Student: The target is MmcQ-like protein: MDDSAFRDYCLGLPGAFEDHPFGPGATVFKVAGSPEGRVKMFALLWDGSDPARANLKCEPILADQLRAAHPEITPGYHMSKKHWNTVACAGSLDDATVRDLIEDSYDLVVESLPKAERERLGWKGLTRG
The starting binder is a 63-residue minibinder: SLPSLSELFRMFLRWLLKKFNAAKGPEAKRKVIRKYERDFKQIFGDNEELTKRFAAVVKKLKQ

Here is the predicted structure of the unmutated complex.
Amino acid sequence: MDDSAFRDYCLGLPGAFEDHPFGPGATVFKVAGSPEGRVKMFALLWDGSDPARANLKCEPILADQLRAAHPEITPGYHMSKKHWNTVACAGSLDDATVRDLIEDSYDLVVESLPKAERERLGWKGLTRG
Amino acid sequence: SLPSLSELFRMFLRWLLKKFNAAKGPEAKRKVIRKYERDFKQIFGDNEELTKRFAAVVKKLKQ
Repeated sequence: MDDSAFRDYCLGLPGAFEDHPFGPGATVFKVAGSPEGRVKMFALLWDGSDPARANLKCEPILADQLRAAHPEITPGYHMSKKHWNTVACAGSLDDATVRDLIEDSYDLVVESLPKAERERLGWKGLTRG
Repeated sequence: SLPSLSELFRMFLRWLLKKFNAAKGPEAKRKVIRKYERDFKQIFGDNEELTKRFAAVVKKLKQ
């Protein structure tokens, strides 16, 4: 998966938007249930990586298992290694798998929002399994 | 290659200062500070040294 495809998939999620807190070089994808609501980060894309390389939030136990199974998945670069992975979007990780990892990160973040904010988003990813 | 932690933090501070200085009026400046405080916590919040350095910068901007 290239940078453009990664970006487009992230921005297609309910309430998602991008920001650049470092200026050029990295794109942060955030979600909020309302303009006044809590803003949470669910992805960081390291711009210009080849292959595309991004930080995604992950359940700690699953993060350990994914890192053991996939050399493309490593501890989160400059972020909490317990809760974040760095994912090189190539090799054993096809686009469907990368999209699932993006959605899993988004699910975790949306689950952390207040109930009213979650309901405004209408996201039901956790019920998909 | 990916930026080092020091490079990433310097870029973060430069962009904070750029947005802060461009913001017109005390309310807009407070919004910039709050946004960068949230981003700092989510990106760098586990780093004690960077937390102390960032808090010092924010304190100066709020004066």
Every structure and every verdict on binding here is computed; none of it has been measured in an experiment.

Student: Take P to F at position 3 first. In the starting design, the binder's P3 sits in the loop before helix 1, resting on the target's W46, and its backbone hydrogen-bonds to the target's Y77 and H78. For my report I need a short answer: what is the expected effect of this mutation on binding?

Tutor: Expected to have no real effect, so the starting design remains the best design so far. F3 still rests on the target's W46 and adds G25, while its backbone keeps the bond to H78 but not the one to Y77. Elsewhere, the binder's L5 loses its backbone bond to H78 and L8 loses W46. The likely reason for the tie is that one hydrophobic side chain replaces another.

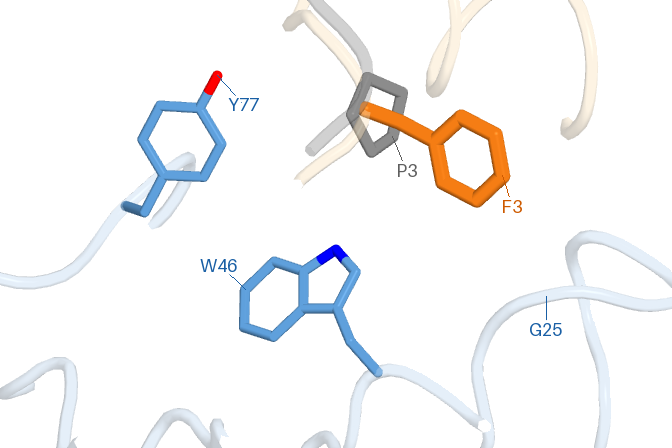
P3F in close-up, with the old side chain in gray, the new one in orange and the target's G25, W46 and Y77 in blue. These views use one predicted model apiece and draw its polar contacts as dashes; the text follows the consensus of the predictions, so the two can differ.

Student: Next, L to I at position 8. The binder's L8 is on helix 1, against the target's F22, W46 and H78. Quick question: does the mutation make the binder bind the target better?

Tutor: No, predicted binding stays about the same, and the best design so far is unchanged. I8 keeps F22 and W46 but gives up H78. Isoleucine is as greasy as leucine and about the same size, which probably explains why so little changes.

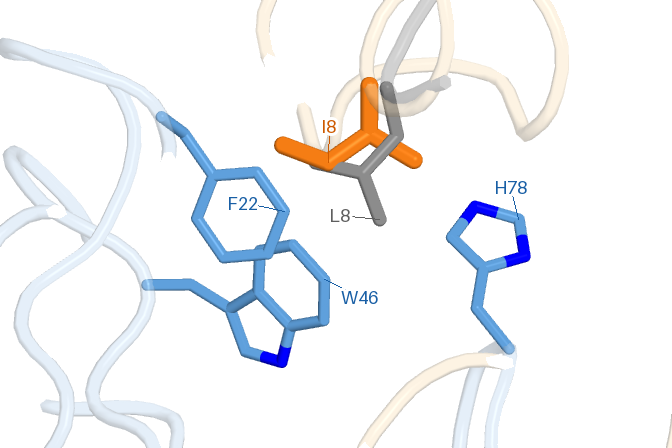
L8I in close-up, with the target's F22, W46 and H78.

Student: Now F to L at position 44. The binder's F44, on helix 2, lies against the target's F22. What happens to binding in this mutant?

Tutor: It likely goes up, and F44L becomes the best design so far. The contacts don't make the reason obvious: L44 only grazes F22 and H78. Elsewhere the binder's D39 picks up P21, while Q42 lets go of M41. Perhaps a smaller hydrophobic side chain is simply easier to fit here than a phenylalanine ring.

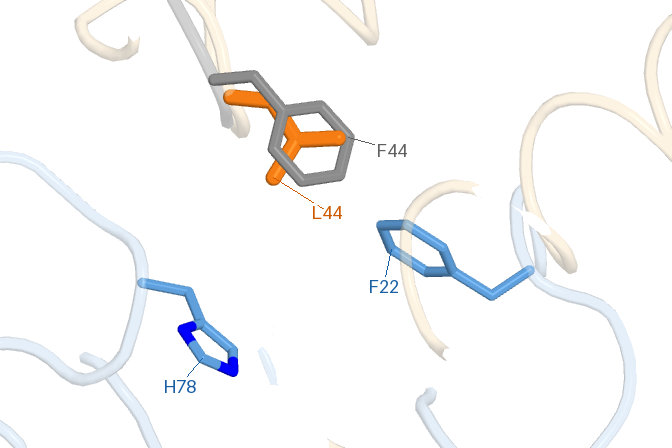
F44L in close-up, with the target's F22 and H78.

Student: On that design, two mutations come together: L to A at position 2 and Y to Q at position 36. The binder's L2, in the first loop, touches the target's W46, R53 and Y77. Y36, on helix 2, touches P21. Is binding better after the pair, or not?

Tutor: Not. It's predicted to be far worse, so F44L stays the best design so far. A2 reaches only Y77. Q36 swaps its packing for a side-chain hydrogen bond to the backbone of the target's P21, and the binder's W15 gains a similar bond to H20. L5 loses its backbone bond to H78. Alanine's small size may leave W46 and R53 uncovered, but this mutant can't separate the two mutations.

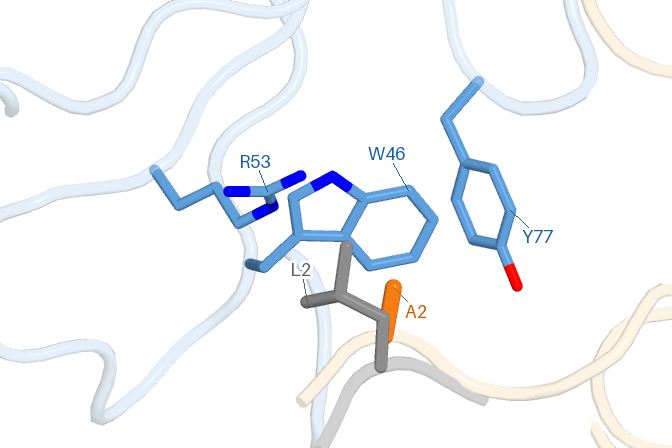
L2A in close-up, with the target's W46, R53 and Y77.

Student: Then K to M at position 19. This lysine is on helix 1 and has no lasting contact with the target. Does the mutant still hold onto the target as well as before?

Tutor: No, it's predicted to hold on less well, and the best design so far stands. M19 doesn't touch the target either, and the binder's D46 even gains a side-chain hydrogen bond to the backbone of S80. So the contacts don't explain the loss. One possibility is that a greasy side chain suits this spot less than a charged one.

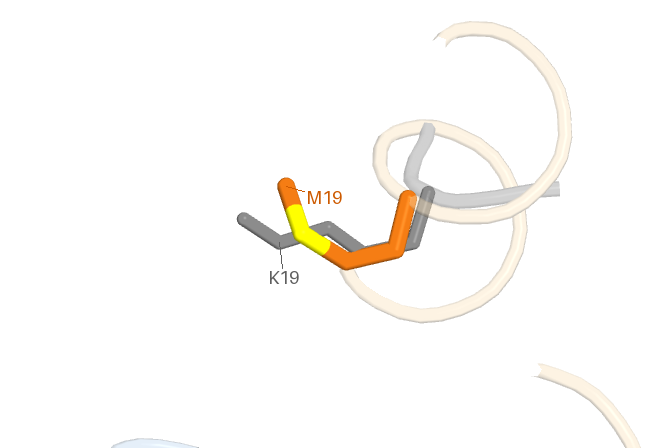
K19M in close-up, where no target residue is close enough to be drawn.

Student: Another pair: L to V at position 2 and L to Y at position 5. L2 still covers the target's W46, R53 and Y77. L5, at the start of helix 1, packs against H78 and also hydrogen-bonds to it through its backbone. Rate the pair as positive, negative or null for affinity.

Tutor: Negative, most likely, and strongly so; the best design so far doesn't change. The model can't settle on a placement for this mutant, so there are no new contacts to read. Valine is shorter than leucine and tyrosine is bulkier and more polar, so either could disturb this corner. The pair doesn't say which matters more.

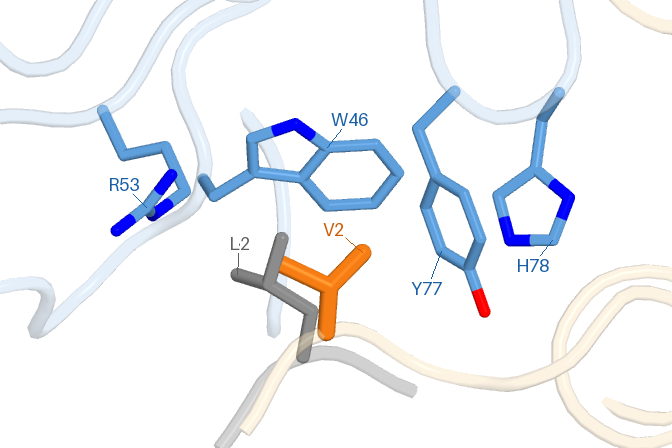
L2V in close-up, with the target's W46, R53, Y77 and H78.

Student: So try position 2 alone, L to Y. The old leucine has the same three target neighbors: W46, R53 and Y77. In short, what is the expected effect on binding?

Tutor: Expected to diminish binding, by a wide margin, so F44L is still the best design so far. Y2 touches the same three target residues, yet the binder's L5 loses its backbone bond to H78. Contact alone evidently isn't enough here. A larger, partly polar ring may fit this spot less well than leucine.

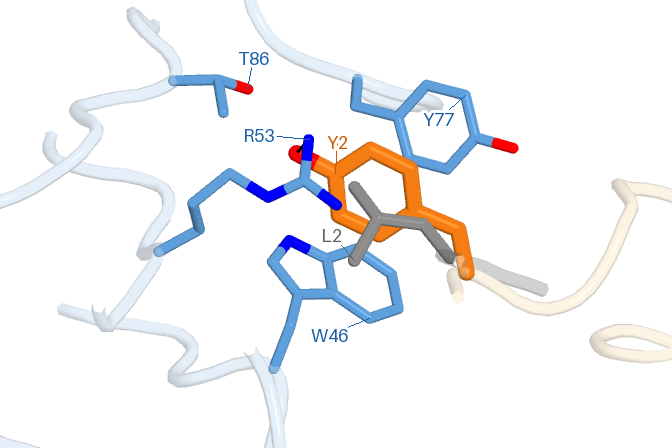
L2Y in close-up, with the target's W46, R53, Y77 and T86.

Student: Now W to E at position 15. The binder's W15, on helix 1, lies against the target's F22, G23 and P24. Does trading it for glutamate make the binder bind better?

Tutor: Yes, predicted binding goes up, and W15E joins F44L in the best design so far. E15 lies along P21, F22 and G23, so it still touches this stretch of the target. The spot apparently doesn't need a large aromatic side chain, and it may be open enough for a charged one to stay in water.

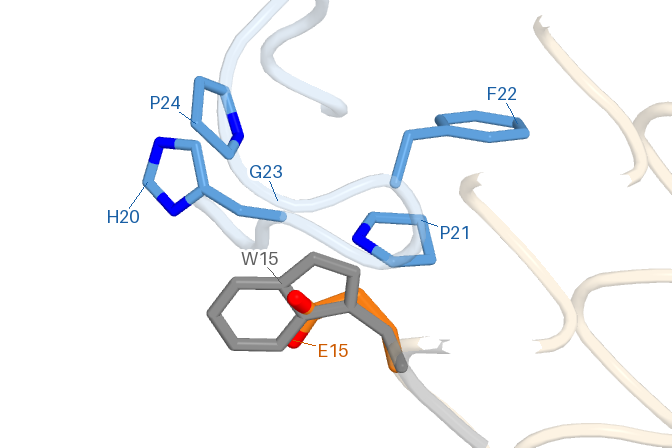
W15E in close-up, with the target's H20, P21, F22, G23 and P24.

Student: Next is D to V at position 39. The binder's D39, on helix 2, forms a salt bridge with the target's K30 and touches P21, but it also sits near D19, which carries the same charge. What happens to binding in this mutant?

Tutor: It likely goes down, and by a lot, so the best design so far is kept. V39 still touches P21, but the salt bridge is gone. So are the hydrogen bonds from the binder's Q42 side chain to the backbone of V39 and M41 in the target. Valine also removes the repulsion with D19, but that seems to be worth less than the lost attraction to K30.

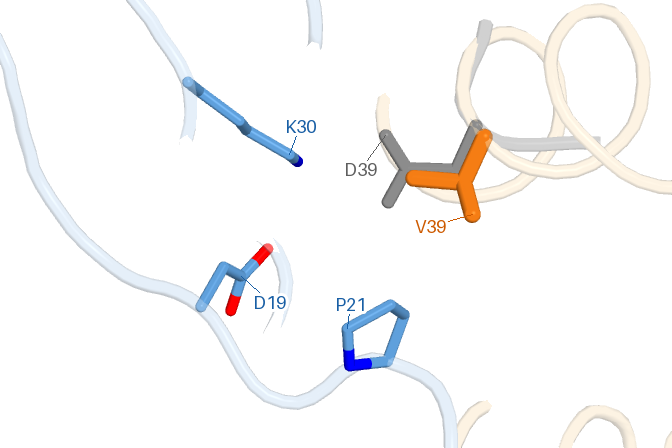
D39V in close-up, with the target's D19, P21 and K30.

Student: What about S to Q at position 1, the very first residue of the binder? The serine has no lasting contact with the target. Is binding better after it, or not?

Tutor: Not better; it's predicted to be unchanged, and so is the best design so far. Q1 makes no lasting contact either. One polar side chain replaces another away from the target, so a tie is unsurprising.

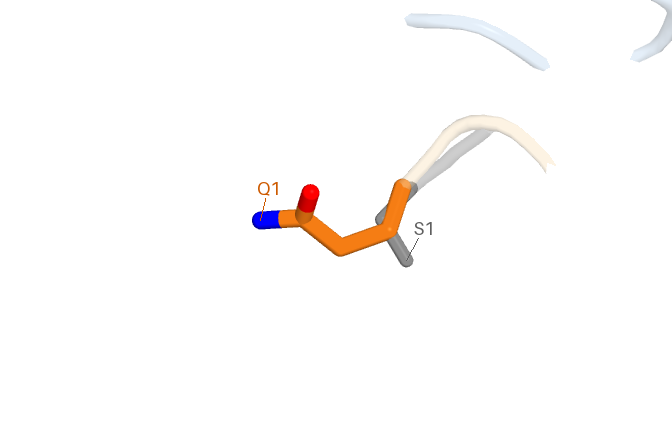
S1Q in close-up, where no target residue is close enough to be drawn.

Student: And A to E at position 28, on helix 2? The alanine doesn't touch the target. Does the mutant still hold on as well as before?

Tutor: Yes, just as well, by prediction, though no better, so the best design so far stays put. E28 finds no target partner, which is probably why its added charge makes no difference.

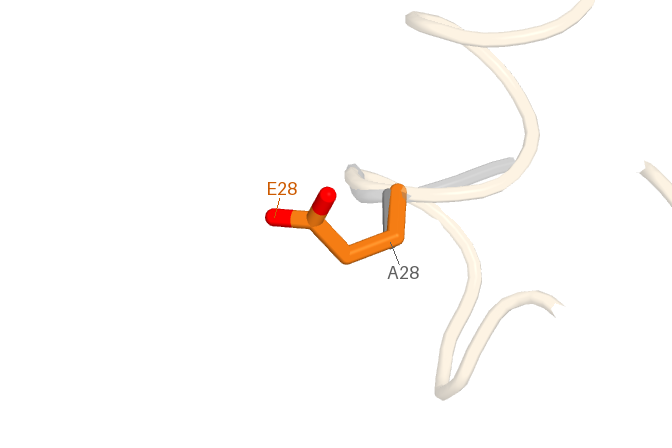
A28E in close-up, where no target residue is close enough to be drawn.

Student: Here is another double mutant: P to N at position 3 and I to E at position 43. The binder's P3 rests on the target's W46, with backbone bonds to Y77 and H78. I43, on helix 2, packs among F22, M41 and M79. Positive, negative or null for affinity?

Tutor: Negative, most likely, and heavily; the best design so far is untouched. No reliable placement comes out of the model, so the new contacts are unknown. A charged glutamate among three hydrophobic target residues is a plausible cause, but P3N came along with it and may share the blame.

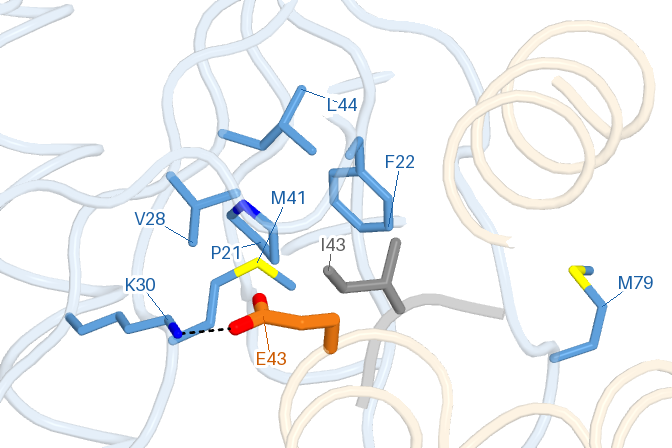
I43E in close-up, with the target's P21, F22, V28, K30, M41, L44 and M79.

Student: Now A to E at position 56, on helix 3, where the alanine has no target contact. What is the expected effect, in brief?

Tutor: Expected to have no effect, which leaves the best design so far in place. E56 doesn't reach the target either, so its charge probably has nothing there to act on.

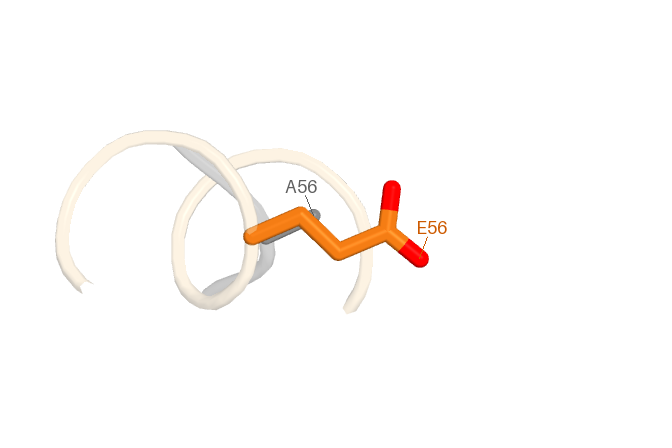
A56E in close-up, where no target residue is close enough to be drawn.

Student: A to E at position 28 returns, this time with R to S at position 38. Both old residues are on helix 2, and neither touches the target steadily. Does the pair make the binder bind better?

Tutor: Yes, predicted binding goes up, and both mutations enter the best design so far. E28 still has no target contact, and S38 just brushes the target's V39. On this same design A28E alone made no difference, so the gain depends on R38S, either by itself or paired with A28E. So light a touch hardly explains it. Removing a positive charge from a helix that faces the target's K30 may help.

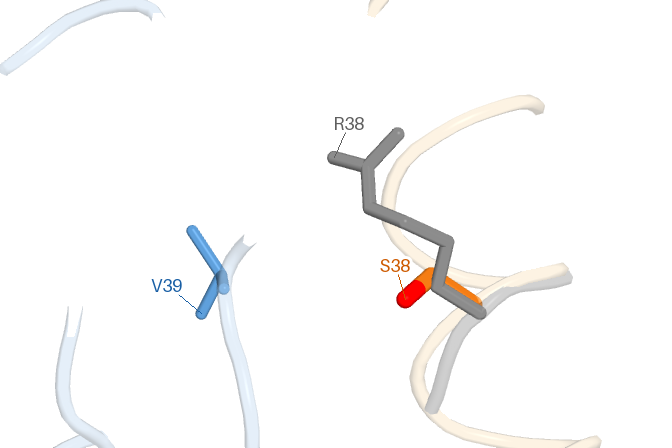
R38S in close-up, with the target's V39.

Student: Next, M to E at position 11. The binder's M11, on helix 1, packs against the target's F22. What happens to binding when it becomes glutamate?

Tutor: It likely goes up, and M11E is added to the best design so far. E11 still lies against F22, while the binder's D39 loses its touch on P21. The contacts barely change, so they don't account for the gain. As at position 15, the spot may be open enough to water for a charged side chain.

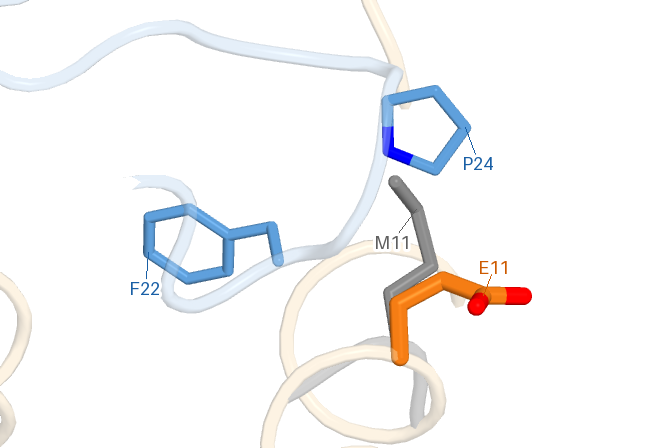
M11E in close-up, with the target's F22 and P24.

Student: Now two glycines: P to G at position 3 and D to G at position 39. P3 still has W46 and its backbone bonds to Y77 and H78. D39 has its salt bridge with K30, with D19 close by. Is binding better after this, or not?

Tutor: Not. It's predicted to be much worse, and the best design so far holds. The model finds no dependable placement. Glycine has no side chain to pair with K30, and D39V alone was also a large loss, so the change at 39 probably matters. How much P3G adds can't be told.

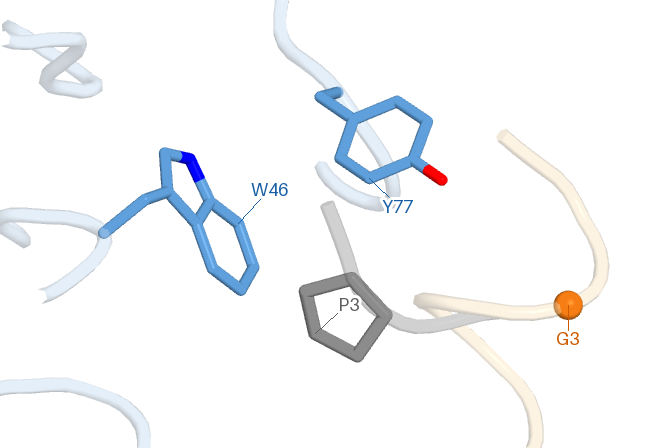
P3G in close-up, laid onto the earlier design's pose, with the target's W46 and Y77.

Student: Another pair: L to T at position 5 and E to F at position 15. L5 packs on H78 and bonds to it through its backbone; E15 lies along P21, F22 and G23. Does this mutant hold onto the target as well as before?

Tutor: No, it's predicted to hold on less well, so the best design so far remains. T5 still packs on and hydrogen-bonds to H78, while F15 shifts to H20 and P21. The binder's E11 gains G23, Y36 gains a hydrogen bond to D19, and D39 regains P21. Against that, P3 loses its backbone bond to H78 and K35 loses its salt bridge with D19. That lost charge pairing may be part of the cost, but the two mutations can't be separated.

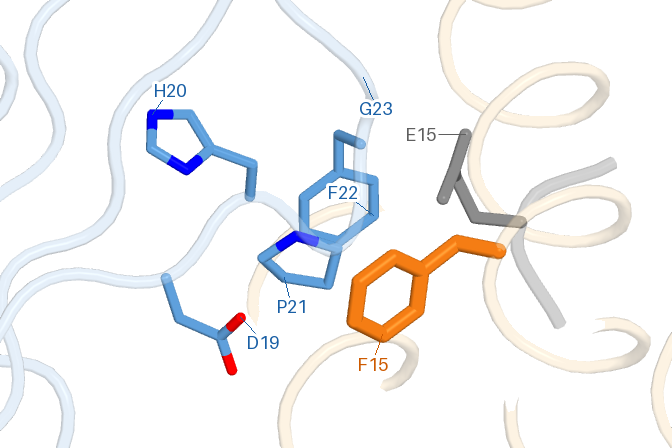
E15F in close-up, with the target's D19, H20, P21, F22 and G23.

Student: Back to position 2, with L to N. The leucine covers the target's W46, R53 and Y77. Rate it for affinity: positive, negative or null?

Tutor: Negative, most likely, and by a large margin; the best design so far doesn't move. N2 gains a hydrogen bond to R53 and keeps Y77, but loses W46. A small polar side chain probably can't replace leucine's greasy contact with that tryptophan.

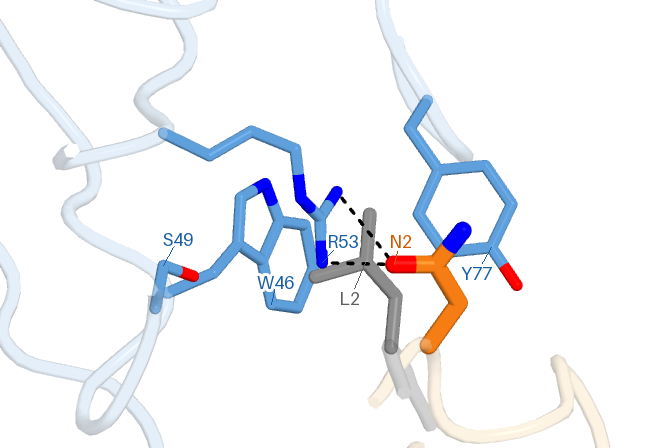
L2N in close-up, with the target's W46, S49, R53 and Y77.

Student: And L to M at position 8, where the leucine packs on F22, W46 and H78? A short answer on the expected effect will do.

Tutor: Expected to have no effect, so the best design so far keeps its leucine. M8 touches the same three target residues, and the binder's Q42 also gains M41. Methionine is another flexible hydrophobic side chain, which likely explains the tie.

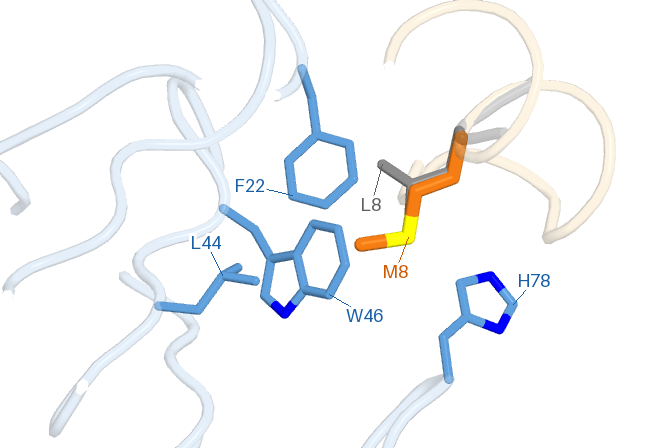
L8M in close-up, with the target's F22, W46, H78 and L44.

Student: Which design comes out best overall, then?

Tutor: The one carrying M11E, W15E, A28E, R38S and F44L, which is predicted to bind far better than the starting design: SLPSLSELFREFLRELLKKFNAAKGPEEKRKVIRKYESDFKQILGDNEELTKRFAAVVKKLKQ

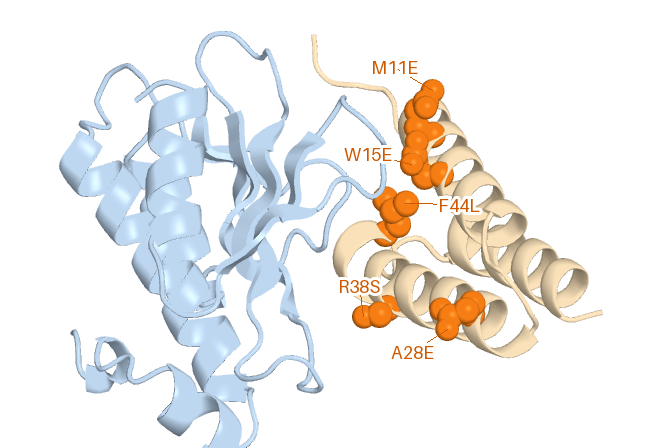
The whole final complex, with the target in pale blue, the binder in pale orange and the side chains that differ from the start as orange spheres.

Student: What does this target want from a binder?

Tutor: The predictions favor leucine at position 2, over the target's W46, R53 and Y77. Tyrosine and asparagine each cost a lot there on their own, and alanine and valine did so in pairs. Position 8 needs a hydrophobic side chain, but leucine, isoleucine and methionine do equally well. Position 43 probably wants one too, since it faces F22, M41 and M79, though its glutamate was only tried alongside P3N.

Student: And the charged positions?

Tutor: Keep aspartate at 39 for the target's K30: valine alone was a large loss, and glycine was too, in a pair. K35 pairs with D19 in the model, but was never mutated. On helix 1, glutamate is favored over methionine at 11 and over tryptophan at 15, so touching F22 doesn't always call for a greasy side chain. At 44, leucine is favored over phenylalanine.

Student: What should a designer avoid?

Tutor: Avoid polar or bulkier side chains at 2, and don't give up the negative charge at 39. Be careful at 3 and 5: phenylalanine is tolerated at 3, but the other changes at these two positions were tried only in losing pairs. Positions 1, 28 and 56 look free to vary, at least for the changes tried. Lack of contact isn't a guarantee, though: K19M was predicted to hurt without touching the target, and R38S seems to help while barely reaching it.